# Substitutions in a minibinder against an allophanate hydrolase C-terminal domain protein

The starting design is a 63-residue helical minibinder that lays its second and third helices, and the loop before helix 2, against an allophanate hydrolase C-terminal domain-containing protein from Pseudonocardiaceae. All structures and binding effects here come from computational prediction, and none is measured.

Target sequence: MTLMFFNGGAMRGEPLHHLLEGAPFVAEAKTAPKYRFYAVGDQCPALYPVSHGGAAVIGEVYDVSLDDLRDKVLPSEPHELELGVVELADGSSAFAMLLRRPYTSHVALRDITDVGDWRAYKASA

Starting design: MDFDFKKFDKKVLLKIAKELKAESNGLLDGYSDEEIAEIIKIQLEVKGVDIEEYIKSILEYFS

Here is the predicted structure of the unmutated complex.
Amino acid sequence: MTLMFFNGGAMRGEPLHHLLEGAPFVAEAKTAPKYRFYAVGDQCPALYPVSHGGAAVIGEVYDVSLDDLRDKVLPSEPHELELGVVELADGSSAFAMLLRRPYTSHVALRDITDVGDWRAYKASA
Amino acid sequence: MDFDFKKFDKKVLLKIAKELKAESNGLLDGYSDEEIAEIIKIQLEVKGVDIEEYIKSILEYFS
Repeated sequence: MTLMFFNGGAMRGEPLHHLLEGAPFVAEAKTAPKYRFYAVGDQCPALYPVSHGGAAVIGEVYDVSLDDLRDKVLPSEPHELELGVVELADGSSAFAMLLRRPYTSHVALRDITDVGDWRAYKASA
Repeated sequence: MDFDFKKFDKKVLLKIAKELKAESNGLLDGYSDEEIAEIIKIQLEVKGVDIEEYIKSILEYFS
């Protein structure tokens, strides 16, 4: 059982949700208040862990098979992101895509931490 | 092109999993060394990133 936290296009109502067909929905969730949240090229969201100045980010947790991770989830993710692990608000952990360190200074980043919710950000754009 | 057999060497991946788990401040306690090793293998196979760069990046997330 591999628990993954999704905060972008694979959530319910988002364009890539079909990638999670057959993956059990576990919970609506938030991260611990330890992350910045970005729109990367205004195309996808990205989490980045920080030691201070972080916020909680809204998302959904799914039970993702290793086959789906290999065949569906990871191939769909942009090269700016990599698989890491995050702390959730309840103290548990989940795997999640994180912004790779070289891309934290990418000119196409928009810091949306104060929104903290990809669906809300997209609705306000 | 020669595959870097160390990327997919099970014993190397298990050693890396043990290190990540030890440094994770409990975030990986819910996973076995074998599960973590398989997840690392999948990430490397699909994304083709340098294993040392990836592991360094993950360890930095924990600090």

In the binder's loop, L27, L28 and Y31 cover target strand residues V85, E87, S93 and F95. On helix 2, I39, I42 and V46 meet a helical patch around target L66, R70 and L74, while K47 hydrogen bonds to the target backbone. On helix 3, Y54, S57 and Y61 gather around target E82, and E60 forms a salt bridge with target R101. Throughout, residues belong to the binder unless marked as the target's.

## Design 1: L27R, E60K

With L27R and E60K introduced, the predicted affinity of the binder for the target falls sharply. L27 rests against target V85, E87 and S93, with a backbone hydrogen bond to the serine. Arginine loses these contacts and brings a positive charge near target K34. K60 still touches target R101 but cannot form the salt bridge. Both substitutions put like charges together, so either could be costly. The starting design remains the working design.

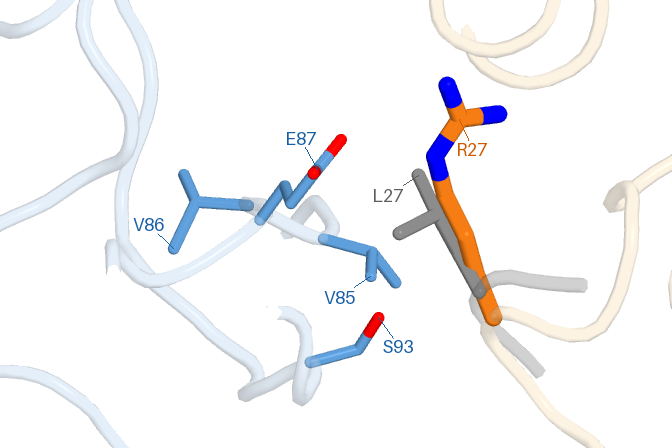
L27R beside target V85, V86, E87 and S93, with the old side chain in gray, the new one in orange and target residues in blue. Throughout, dashed lines are the polar contacts of just the one model drawn; the text goes by what most predictions agree on, which may be fewer bonds.

## Design 2: E35V, Y54M, I58V

Note re E35V, Y54M and I58V: together they greatly weaken predicted affinity. Methionine lacks the hydroxyl of Y54, and the hydrogen bond to the backbone of target L83 disappears. The valines give up faint contacts, with target M1 at position 35 and target L83 and G84 at position 58. Y61 also lets go of target E82, suggesting that helix 3 sits less well. None is kept.

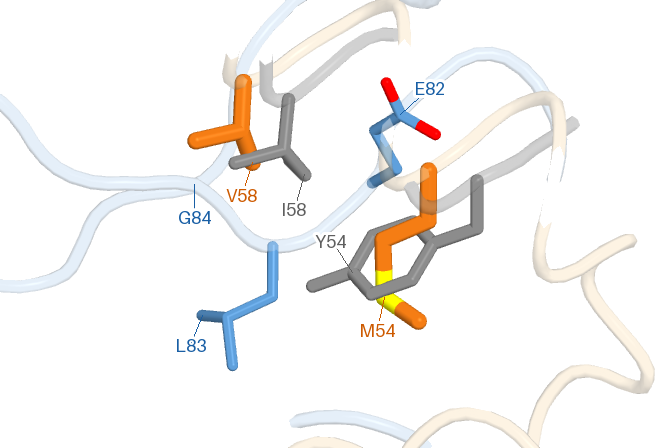
Y54M and I58V near target E82, L83 and G84.

## Design 3: Y31F, Q43Y

The pair Y31F and Q43Y is expected to improve binding. In the loop, F31 gives up a hydrogen bond to the backbone of target L3 but spreads its contact from target F95 to S93 and A94 as well. On helix 2, Q43 only grazes target L74, E82 and L83, whereas tyrosine settles against them. Broader ring contact plausibly outweighs the losses, which include the salt bridge from E38 to target R70, though neither substitution is tested alone. Both enter the working design.

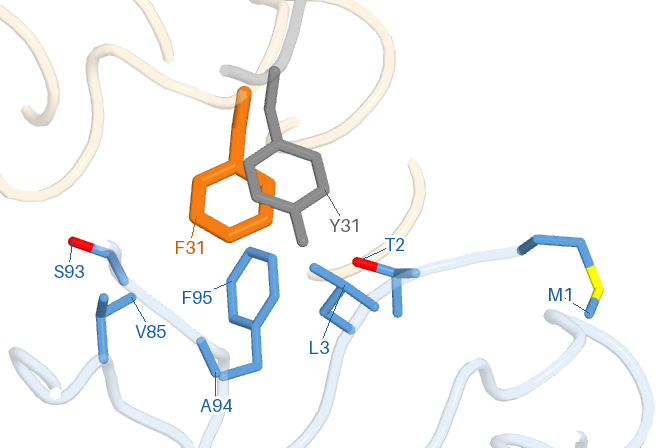
Y31F with target L3, S93, A94 and F95.

## Design 4: K47R, E60Q

Variant K47R/E60Q is annotated as affinity-preserving in the prediction. K47 hydrogen bonds to the backbone of target L74 and E77, and arginine shifts this bonding to target E77, P78 and L81. Q60 loses the salt bridge to target R101 but still hydrogen bonds to it. The effects may each be small, or they may cancel. The working design is unchanged.

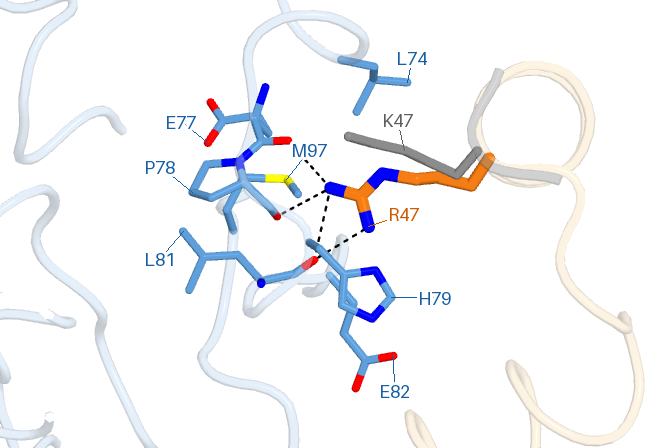
K47R among target L74, E77, P78 and L81.

## Design 5: L27Y, S57K

Once L27Y and S57K are introduced, the design is predicted to become a much weaker binder. Y27 retains the leucine's contacts and adds a hydrogen bond to target E87. On helix 3, K57 replaces a hydrogen bond to target E82 with a salt bridge, but also approaches positively charged target R100, and Y61 slips off target Y48. Repulsion and crowding may be responsible, although the contacts do not clearly explain so large a drop. Both are discarded.

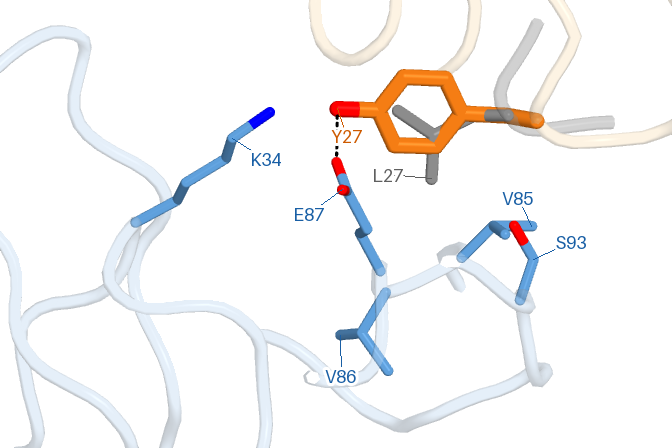
L27Y near target K34, V85, E87 and S93.

## Design 6: M1S, Y54H, E60S

With M1S, Y54H and E60S introduced, modelled affinity falls. Binder position 1 makes no lasting target contact in either form. H54 touches target L83 without the tyrosine's hydrogen bond to its backbone, and S60 keeps only a hydrogen bond to target R101, losing the salt bridge. Either polar loss could account for the decline. The working design stands.

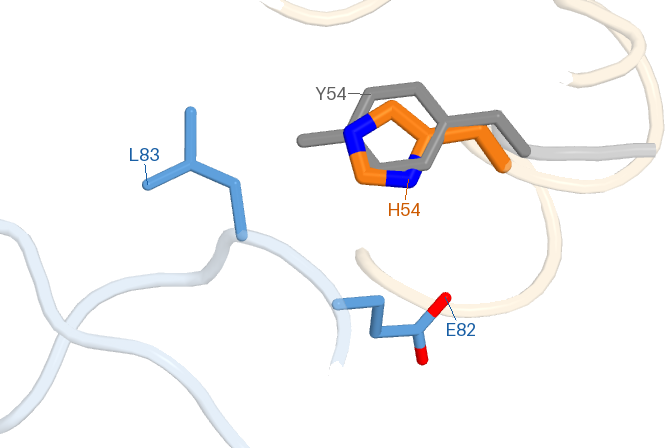
Y54H beside target E82 and L83.

## Design 7: E23N, K47R, I58F

Note re E23N, K47R and I58F: the combination improves predicted affinity. Position 23, on helix 1, stays clear of the target. R47 again bonds to the backbone of target E77, P78 and L81. On helix 3, I58 only skims the target strand, while the larger F58 lies against target G84 and V85. Glycine has no side chain and so leaves room for a flat ring. Since K47R brings no net gain in design 4, F58 is a likely contributor, but it is not isolated. All three join the working design, in which E60 now only brushes target R101.

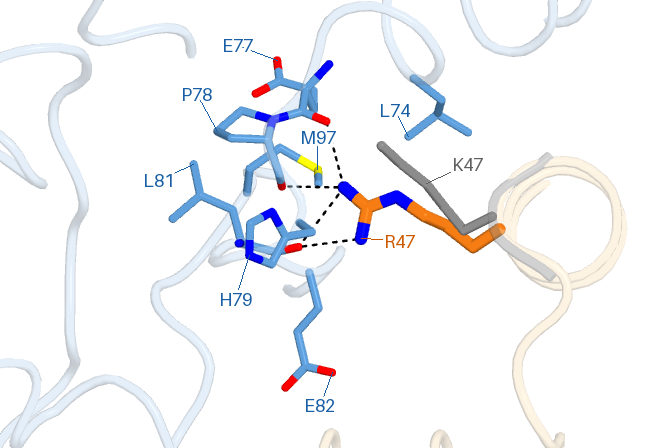
K47R and the target stretch containing E77, P78, H79 and L81.

## Design 8: E45R, R47Y, E60A

The set E45R, R47Y and E60A is expected to weaken binding severely. In the working design, E45 on helix 2 forms a salt bridge with target R70, and reversing its charge removes the contact. Y47 leans on target L74 but forfeits the arginine's hydrogen bonds to the target backbone. A60 touches target R101, apparently too little to offset these polar losses. None is carried forward.

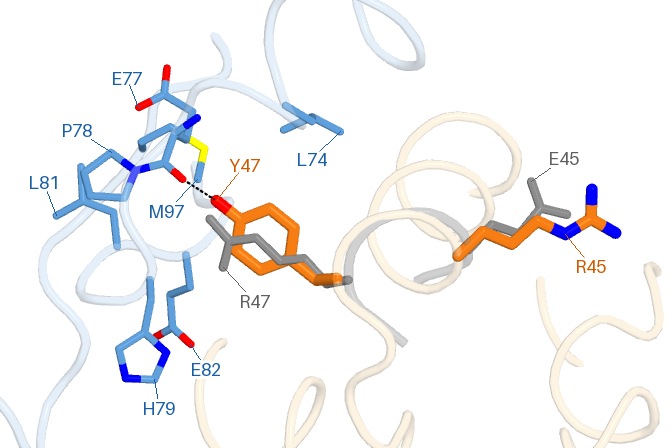
R47Y and E45R, with target L74, E77, P78 and L81.

## Design 9: R47K, E60D, Y61A

Variant R47K/E60D/Y61A is computed to be affinity-lowering. Y61 nestles among target Y48, P49, E82 and L98 and hydrogen bonds to target E82 and the L99 backbone. Alanine leaves this site nearly empty. K47 resumes its earlier backbone bonds, and D60 stays as marginal as the glutamate. Removal of the tyrosine is therefore the likeliest cause, though L27 and L28 also lose some contact. The variant is set aside.

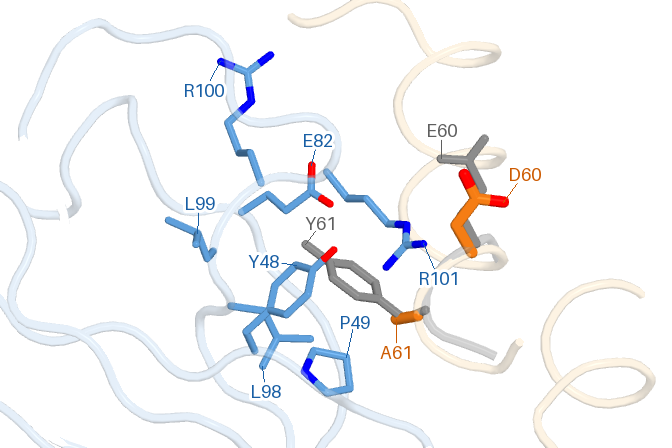
Y61A and E60D among target Y48, P49, E82, L98 and R101.

## Design 10: I42S, Y43F, Y54I

Once I42S, Y43F and Y54I are introduced, the design becomes a far weaker binder in the prediction. I42 spans target L66, L69 and R70, but the small, polar serine reaches only the arginine. I54 loses both the hydrogen bond and the contact with target L83. F43 preserves the tyrosine's contacts, which points to positions 42 and 54 as the probable sources of the loss. The working design is retained.

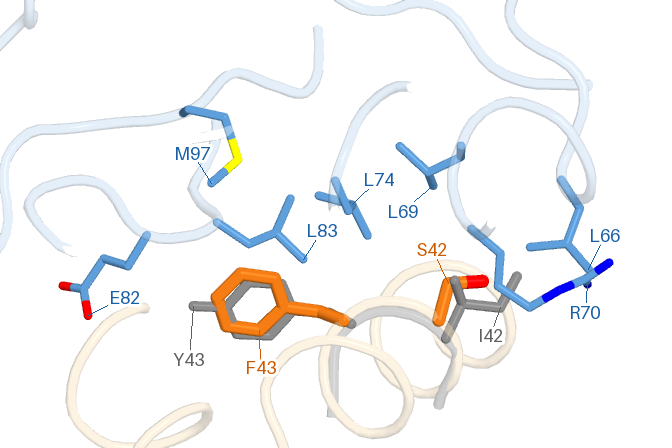
Y43F and I42S facing target L66, L69, R70, L74, E82 and L83.

## Design 11: E35H, S57F, F58L

With E35H, S57F and F58L introduced, predicted affinity drops. H35, on helix 2, maintains the glutamate's hydrogen bond to target T2 and adds one to the target M1 backbone. F57 trades a hydrogen bond to target E82 for ring contact with target E82 and L98. L58 hardly reaches the strand that F58 covers, and L27 and L28 also leave target V85. Uncovering that valine may cost more than the new contacts return. None is kept.

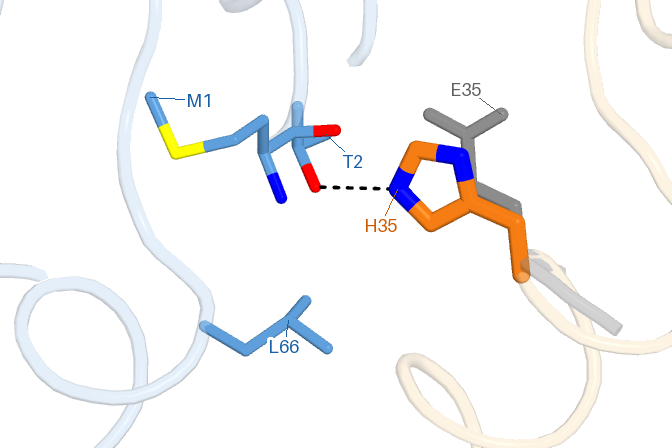
E35H near target M1, T2 and L66.

## Design 12: E35K, Y43I, S63R

Note re E35K, Y43I and S63R: these weaken modelled affinity. K35 still hydrogen bonds to target T2 and also reaches target L66. I43 holds target L83 but loses target L74 and E82. At the binder's C-terminus, a serine with no lasting contact becomes a positive charge near target R101. Both reduced coverage and repulsion are plausible causes. The working design stays as it is.

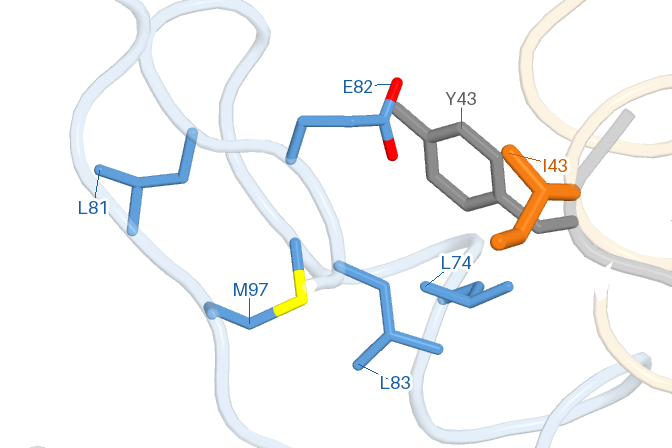
Y43I beside target L74, E82 and L83.

## Design 13: F8L, E60S

The pair F8L and E60S is expected to leave binding about as is. Loop position 8 is outside the interface, and position 60 only grazes target R101 as either glutamate or serine, so there seems little to lose or gain. Neither is adopted.

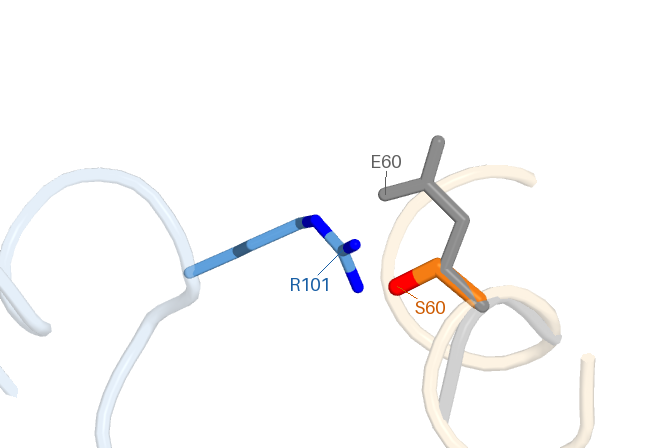
E60S next to target R101.

## Design 14: E35N, I39V

Variant E35N/I39V is predicted to be affinity-preserving. N35 keeps the hydrogen bond to target T2 and adds one to the target M1 backbone. V39, a carbon shorter than isoleucine, still meets target T2, L69 and F95. K41 comes near the like charge of target R70, but the main contacts survive, consistent with little net change. The working design keeps E35 and I39.

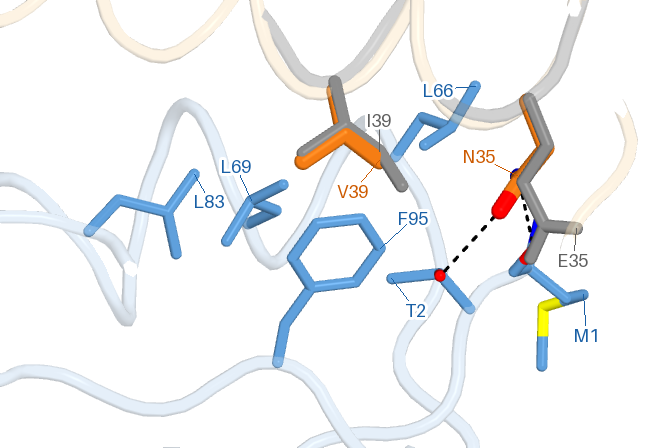
I39V and E35N with target M1, T2, L69 and F95.

## Design 15: I42E, R47F, S57N

Once I42E, R47F and S57N are introduced, the design is modelled as a weaker binder. E42 gains a salt bridge to target R70 but abandons target L66 and L69. F47 contacts target L74, E77 and M97, yet its ring cannot replace the arginine's hydrogen bonds. N57 loses the bond to target E82. The chemistry appears mismatched, with a charge beside leucines and a nonpolar ring facing backbone carbonyls. All three are dropped.

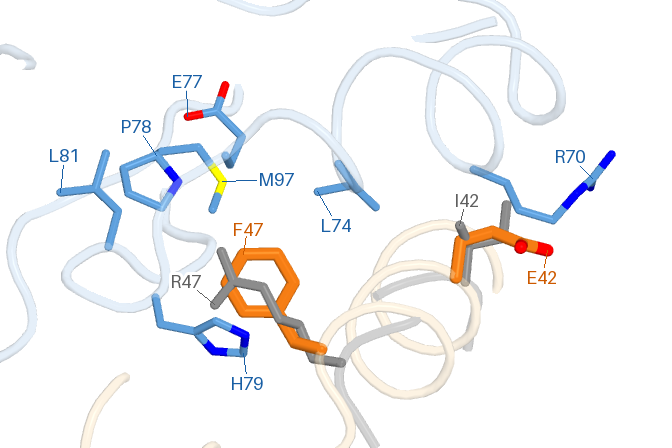
R47F and I42E near target R70, L74, E77 and M97.

## Design 16: E53D, E60S

With E53D and E60S introduced, predicted affinity holds about steady. Position 53, on helix 3, makes no lasting target contact before or after. S60 replaces a faint touch on target R101 with a backbone hydrogen bond, without evident benefit. Neither is carried forward.

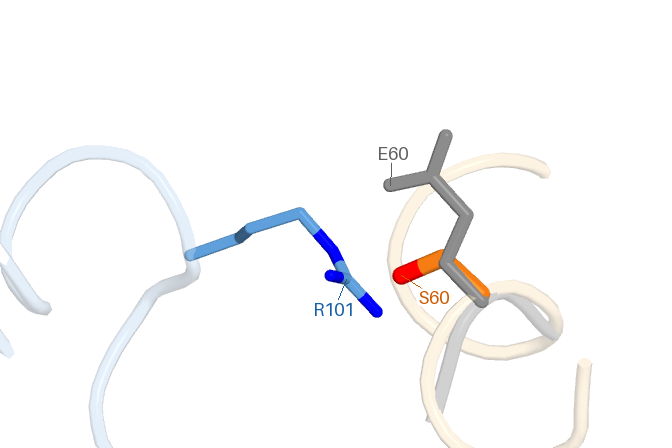
E60S and target R101.

## The final design

The best design overall is design 7, which carries E23N, Y31F, Q43Y, K47R and I58F. It is predicted to bind far better than the starting design, and its interface is modelled with confidence.

Final sequence: MDFDFKKFDKKVLLKIAKELKANSNGLLDGFSDEEIAEIIKIYLEVRGVDIEEYIKSFLEYFS

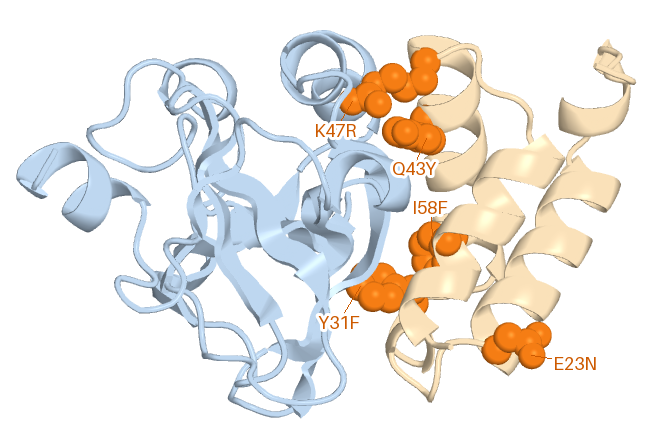
The whole final complex, with the target in pale blue, the binder in pale orange and side chains that differ from the start as orange spheres.

## What this target wants from a binder

The predictions favor aromatic rings along the target's strands: F31 over target S93 to F95, Y43 between target L74 and L83, F58 on target G84 and V85, and Y61 beside target Y48, P49 and L98. Aliphatic residues complete the surface, with L27 and L28 on target V85, I42 on target L66 and L69, V46 on target L74 and P75, and isoleucine or valine at position 39.

The favored polar contacts are Y54 bonding to the target L83 backbone, arginine or lysine at position 47 bonding to the backbone around target E77, S57 facing target E82, and E45 pairing with target R70. Position 35 accepts glutamate or asparagine as a partner for target T2, and position 60 tolerates serine in the final design.

The predictions disfavor new positive charges near target K34, R70, R100 or R101, smaller side chains in place of the interface rings, a polar residue at position 42, and rings that displace the hydrogen bonds at positions 47 and 57. Because every design changes several residues at once, these preferences for individual positions remain inferences.